Researcher: The target is a response regulator from Devosiaceae, possibly just one domain of it: MTKPNIFEGRRILVIEDDYWIMMDMINELQERGAEIVGPFPTVQKAVEMLEEGPDPDGAILDINVQGLRSYAVADVLKEKKIPFLFATGYDKSEVPAAYEDVPVFQKPVTATQIASVLIGG

The starting nanobody, numbered sequentially rather than by an antibody scheme, is: EVQLVESGGGLVQTGGSLRLSCTASGSLSSFIVMGWYRQVPGTQYELVAGISDEGSTYYEDSVKGRFTISRDNAKNTLYLQMNSLKPEDTGMYYCAGVRYFATSMSWGQGTQVTVSS

Predicted starting complex, target first:
Amino acid sequence: MTKPNIFEGRRILVIEDDYWIMMDMINELQERGAEIVGPFPTVQKAVEMLEEGPDPDGAILDINVQGLRSYAVADVLKEKKIPFLFATGYDKSEVPAAYEDVPVFQKPVTATQIASVLIGG
Amino acid sequence: EVQLVESGGGLVQTGGSLRLSCTASGSLSSFIVMGWYRQVPGTQYELVAGISDEGSTYYEDSVKGRFTISRDNAKNTLYLQMNSLKPEDTGMYYCAGVRYFATSMSWGQGTQVTVSS
Repeated sequence: MTKPNIFEGRRILVIEDDYWIMMDMINELQERGAEIVGPFPTVQKAVEMLEEGPDPDGAILDINVQGLRSYAVADVLKEKKIPFLFATGYDKSEVPAAYEDVPVFQKPVTATQIASVLIGG
Repeated sequence: EVQLVESGGGLVQTGGSLRLSCTASGSLSSFIVMGWYRQVPGTQYELVAGISDEGSTYYEDSVKGRFTISRDNAKNTLYLQMNSLKPEDTGMYYCAGVRYFATSMSWGQGTQVTVSS
């Protein structure tokens, strides 16, 4: 019994430059009712979408995207008060103090971990 | 909506080869990434091989060196060449892909691969 549609009606932004992790994450989210915003493999495209389009309901940010930190996207999400989490593939887990209140999970990130942040449950 | 249709599955002896094909009803260039998932009965779907629009490839450890993913944009077809097949490779194989600006992943209907001793 694994399939309540806990993300039904939710638009979730995904920023992930690892194509294979991205595929698995999108599959997991869709099986639980989410709509995907993106996916965006770059920080720049994600920022452009947030500035131009309708806001997502939540976001999952790879902490490193193409060798760059995703903090520019995180800044926009915080300004808009959109809930989000960081995903990391590295053992180093320190983020700047500005983001100390943002959950960080090691990849692969599970649907349960995502729901705990984006839905509060 | 782009439809994906798999073919090429079947019964083969251990050590044999199969080539799976996945034909798209639209352009493959609309996909950021495509791949092959497999499901052994009673297990979850597992990404076996993937290929991005830039040509980057992925292979799950158990198939590295035996499986090759490729695509032919002129034929709108994704391929999985499977060599040196083992009974552990038995399962339902699905073509799947993520399109730019899609709200959902595209999936095929699956094709059965059975590897006998």

Modeller: Every structure and every effect on binding here comes from computation, not from experiment.

Researcher: The first trial is G50W, in the binder's CDR2, where the glycine only grazes the target's W20. What happens?

Modeller: Predicted affinity decreases, and the variant has no reliable binding pose. Tryptophan puts a large ring where there was no side chain, so I infer that there is too little room beside the target's W20.

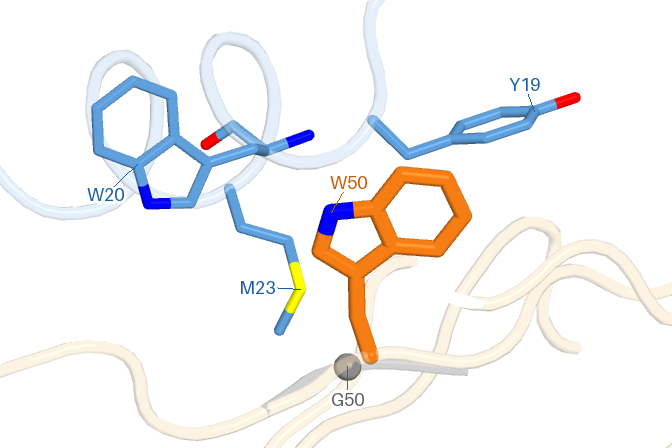
G50W is shown near the target's Y19, W20 and M23, with the old residue gray, the new one orange and target residues blue. Throughout, dashed lines are the polar contacts of just the one model drawn; the description keeps to bonds found in a majority of the models.

Researcher: What about A96G, in CDR3? The alanine lightly brushes the target's M23.

Modeller: That is predicted to be neutral, and the starting design stays. Glycine keeps the same faint contact, so the methyl group probably contributes little.

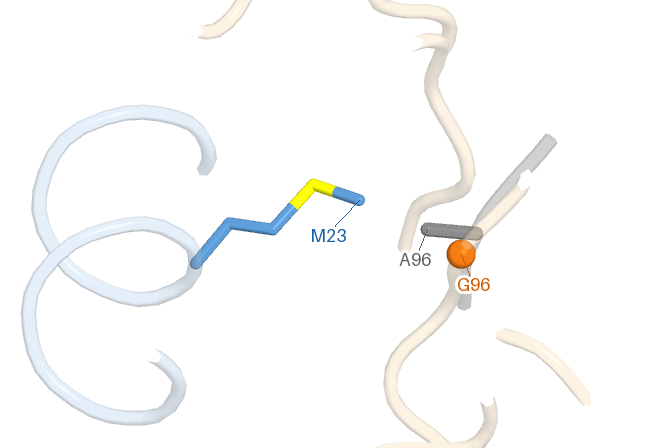
A96G is shown beside the target's M23.

Researcher: Next come V33Y, S52W and V98I together. V33 in CDR1 rests on the target's Y19, W20 and M23, S52 in CDR2 on Y19, and V98 in CDR3 on I26 and P39.

Modeller: The combination is predicted to be deleterious, and no dependable pose emerges. Two new aromatic rings may crowd the area around the target's Y19, but this trial cannot assign blame to any one substitution.

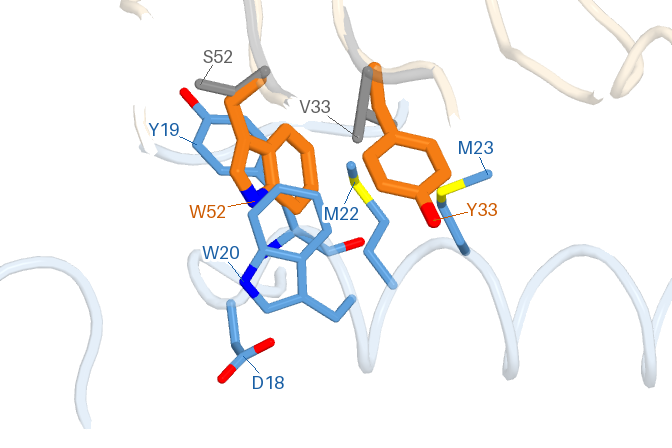
S52W and V33Y are overlaid on the earlier pose near the target's Y19, W20 and M23.

Researcher: And G50W with V98L and F101Q? The binder's G50 and V98 sit as before, while F101 in CDR3 just reaches the target's G38.

Modeller: Predicted affinity decreases, and the binder's placement is uncertain. G50W does that alone and could account for the result, so we learn little about the other two.

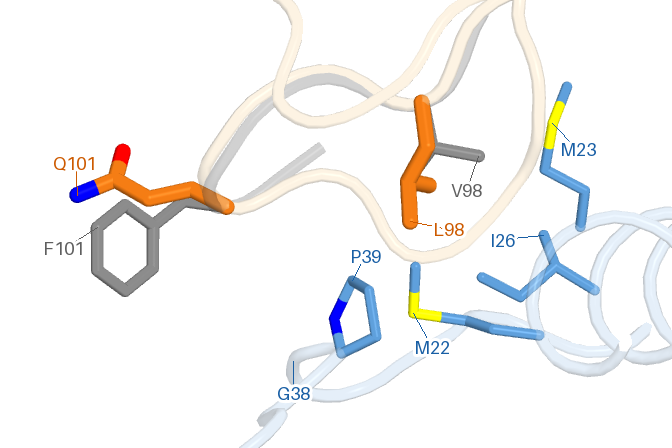
V98L and F101Q are overlaid on the earlier pose near the target's M23, I26, G38 and P39.

Researcher: What does T103G do? This CDR3 threonine hydrogen-bonds through its backbone to the target's Q30.

Modeller: It is predicted to be beneficial and gives the best design so far. G103 now makes a backbone-to-backbone hydrogen bond with the target's G38. The binder's F101 makes another with P39 and leans on P41, while its Y100 meets F40. Removing the branched side chain seems to let CDR3 settle along this target loop.

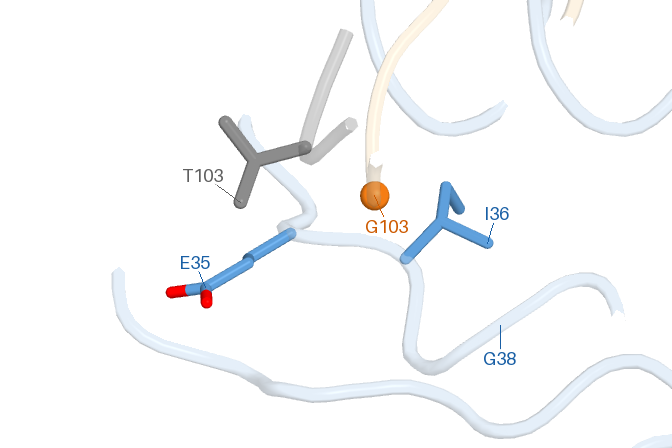
T103G is shown with the target's E35, I36 and G38.

Researcher: With G103 carried forward, how does V98I fare alone? The valine now touches the target's M23, I26 and P39.

Modeller: Predicted affinity is essentially unchanged, so valine stays. Isoleucine keeps those contacts and also reaches M22. This hydrophobic patch apparently accommodates an extra carbon without rewarding it.

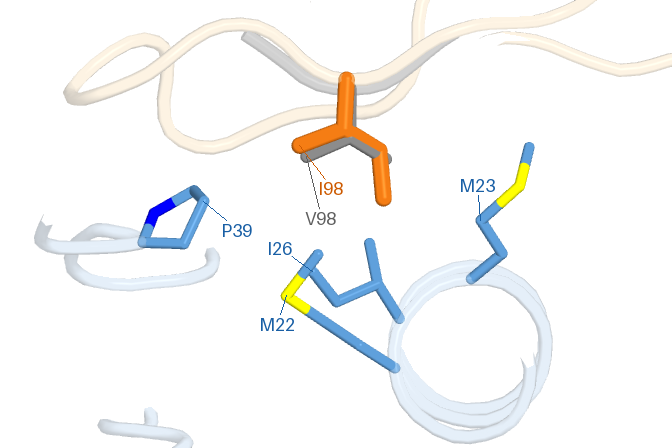
V98I is shown among the target's M22, M23, I26 and P39.

Researcher: Then S52V, at the serine lying against the target's Y19?

Modeller: Predicted affinity decreases sharply, with no trustworthy pose. Valine is branched and lacks serine's hydroxyl, so it may crowd the tyrosine or disturb the shape of CDR2. The earlier variant containing S52W also fits a preference for something small here.

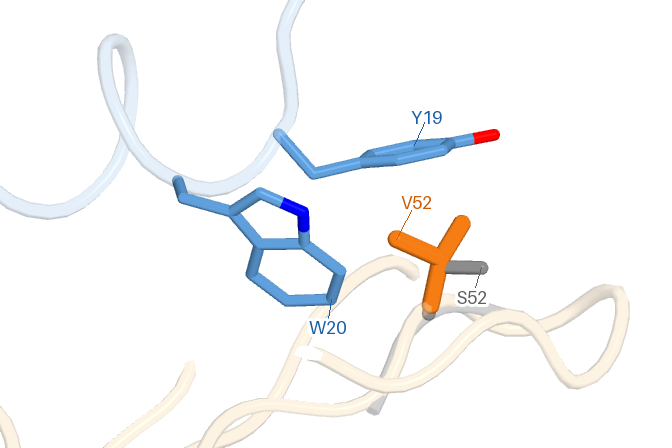
S52V is overlaid on the earlier pose beside the target's Y19 and W20.

Researcher: Now G50W is tried on the design carrying G103. The binder's G50 still makes only glancing contact with the target's W20.

Modeller: Here it is predicted to be strongly deleterious, and the pose is again unresolved. The new CDR3 contacts do not appear to make up for bulk at this position.

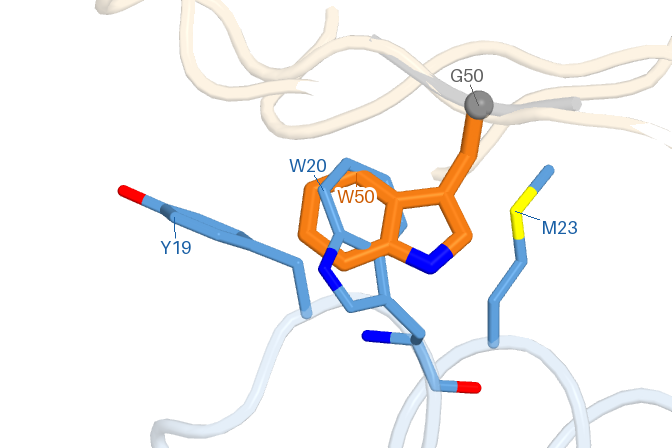
G50W is overlaid on the earlier pose near the target's Y19, W20 and M23.

Researcher: What about G103K, replacing the glycine whose backbone pairs with the target's G38?

Modeller: The prediction is neutral, so glycine is retained. Lysine lies against the target's E35, and its backbone pairs with I36 instead. A long, positive side chain suits an acidic neighbour, and these contacts may offset the one given up.

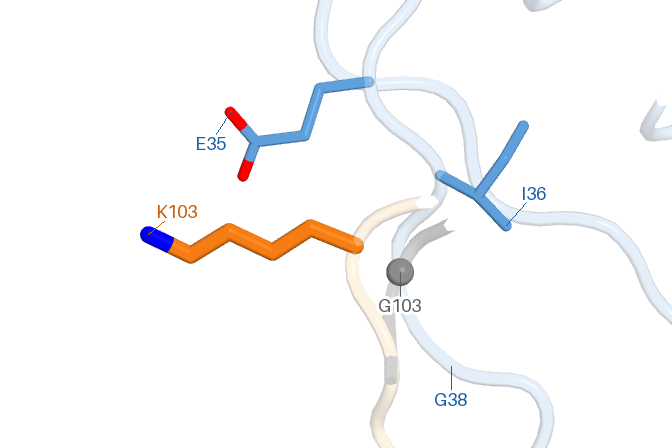
G103K is shown with the target's E35, I36 and G38.

Researcher: And I51W in CDR2? The isoleucine has only marginal contact with the target's W20.

Modeller: Predicted affinity holds about steady, and the substitution is not kept. Tryptophan is just as marginal, though the binder's S52 gains contact with W20. Unlike position 50, this side chain probably points away from the interface.

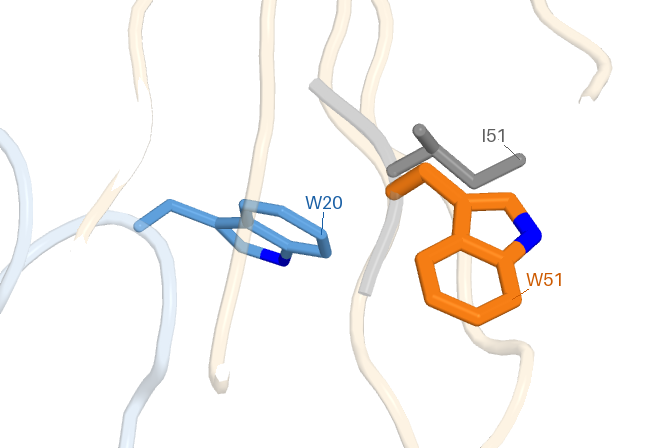
I51W is shown near the target's W20.

Researcher: The next trial is G103A, again starting from the glycine bonded to the target's G38.

Modeller: Predicted affinity decreases. The backbone bond returns to the target's Q30, as with threonine. The binder also loses the bond from F101 to P39, along with the contacts of Y100 with F40 and framework Y37 with M23. Size alone cannot explain this, since lysine is tolerated. What seems to matter is whether the backbone pairs with the target around I36 and G38, as it does with glycine and lysine.

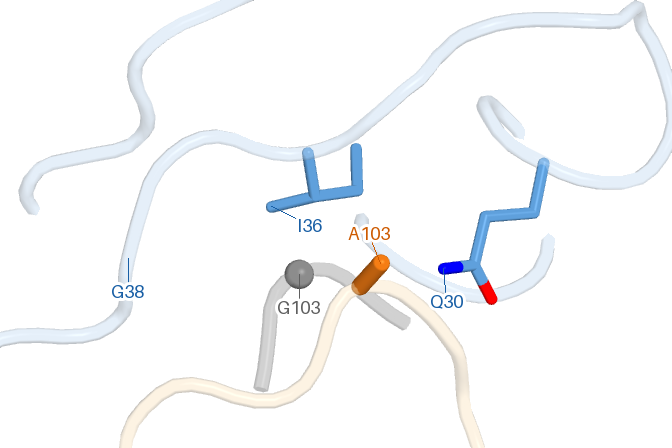
G103A is shown with the target's Q30, I36 and G38.

Researcher: What about reversing a charge with D53K? This CDR2 aspartate skims the target's Y19.

Modeller: That is predicted to be beneficial, and K53 joins G103 in the best design so far. The lysine has no persistent target contact. The binder's V98 gains M22, while its I32 loses Y19 and its Y37 loses M23, which hardly explains the gain. The target is acidic overall, so a more positive binder may help at a distance.

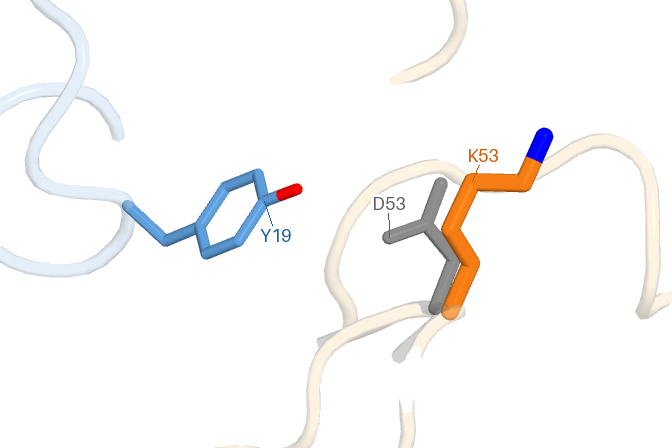
D53K is shown near the target's Y19.

Researcher: Next are G35Y, I51A and M105Q together. G35 in CDR1 grazes the target's M23, and I51 grazes W20. M105 in CDR3 rests against M23, I26 and N27, with a backbone hydrogen bond to Q30.

Modeller: A large decrease in affinity is predicted, with no credible pose. Tyrosine could crowd the interface, alanine could loosen the nanobody's core, and glutamine is a polar replacement at a largely hydrophobic contact. Their effects cannot be separated.

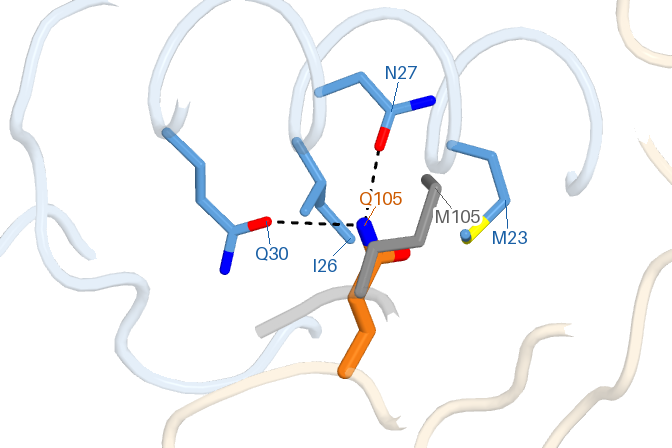
M105Q is shown with the target's M23, I26, N27 and Q30.

Researcher: How about S104N in CDR3? At this stage the serine scarcely meets the target's Q30.

Modeller: Predicted affinity increases, making this the best design so far. Asparagine lies against Q30 and hydrogen-bonds to the backbone of the target's I36. The binder's G103 gives up a backbone bond it has to I36 in the preceding design, and its I32 regains Y19. The amide probably reaches a polar partner that serine is too short for.

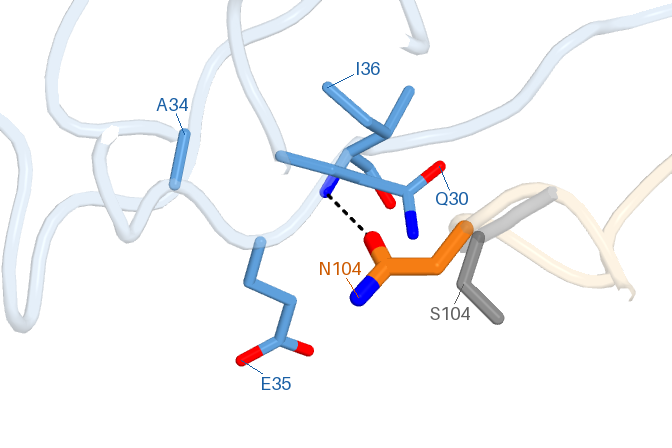
S104N is shown with the target's Q30, A34, E35 and I36.

Researcher: With G103, K53 and N104 in place, what does V98I do? Here the valine contacts the target's M22, I26 and P39.

Modeller: Again it is predicted to be neutral and is not carried forward. Isoleucine trades I26 for M23, while the binder's Y37 picks up M23 and its Y100 picks up P39. The contacts seem to be redistributed without a better overall fit.

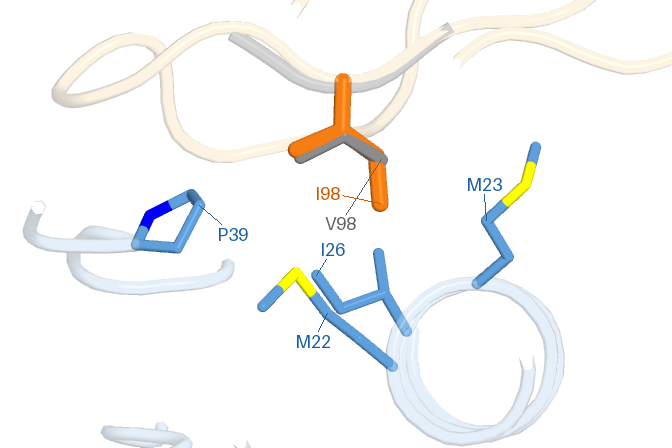
V98I is shown among the target's M22, M23, I26 and P39.

Researcher: And Y58K, V98I and F101Y together? Y58 in CDR2 leans on the target's W20, and V98 sits as just described. F101 lies against F40 and P41, its backbone bonded to P39.

Modeller: This set is predicted to be beneficial, and all three are kept. K58 still contacts W20, Y101 preserves the phenylalanine's interactions, and I98 brings the same shifts as in the previous trial. The binder's Y37 loses a hydrogen bond to the target's D24, and its L47 loses W20. Since V98I alone is neutral, the added positive charge, the new hydroxyl or the combination may be responsible, but the contacts do not settle it.

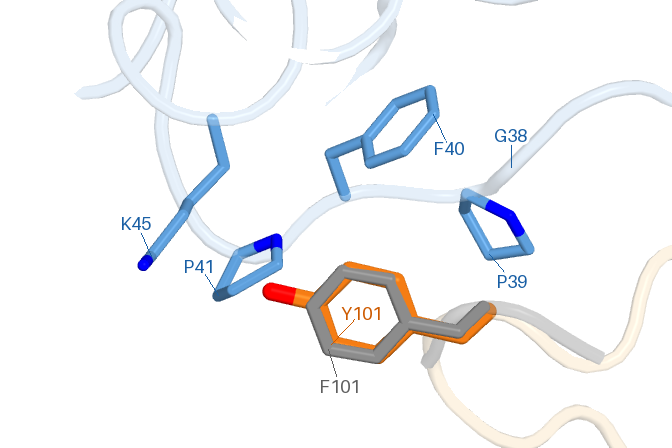
F101Y is shown with the target's G38, P39, F40, P41 and K45.

Researcher: Which design is best overall?

Modeller: That one, carrying D53K, Y58K, V98I, F101Y, T103G and S104N. Its modelled interface is confident, and its predicted affinity is far above the start's.

Its sequence is: EVQLVESGGGLVQTGGSLRLSCTASGSLSSFIVMGWYRQVPGTQYELVAGISKEGSTKYEDSVKGRFTISRDNAKNTLYLQMNSLKPEDTGMYYCAGIRYYAGNMSWGQGTQVTVSS

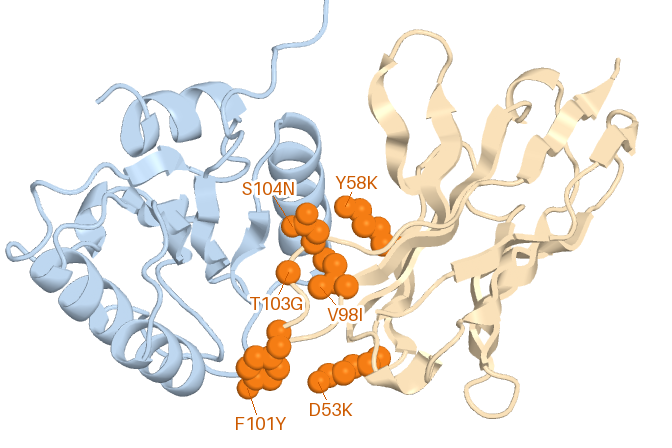
The whole final complex is shown with the target pale blue, the binder pale orange and the substituted side chains as orange spheres.

Researcher: So what does this target want from a binder?

Modeller: The predictions favor close hydrophobic contact with the target's helical Y19, W20, M22, M23 and I26. The binder supplies it through I32, V33, valine or isoleucine at 98, and M105, while E54 hydrogen-bonds to Y19 and framework W107 meets N27.

They also favor a CDR3 whose backbone, at 101 to 103, pairs with the target's G38 and P39. Aromatic residues at 100 and 101 cover F40 and P41, glycine suits 103 with lysine tolerated, and asparagine at 104 reaches the backbone of I36. Lysine is favored over aspartate at binder position 53, possibly for its charge.

Near the target's Y19 and W20, the predictions favor keeping the binder's G50 and S52 small. They argue against tryptophan at 50, valine at 52, and alanine or threonine at 103.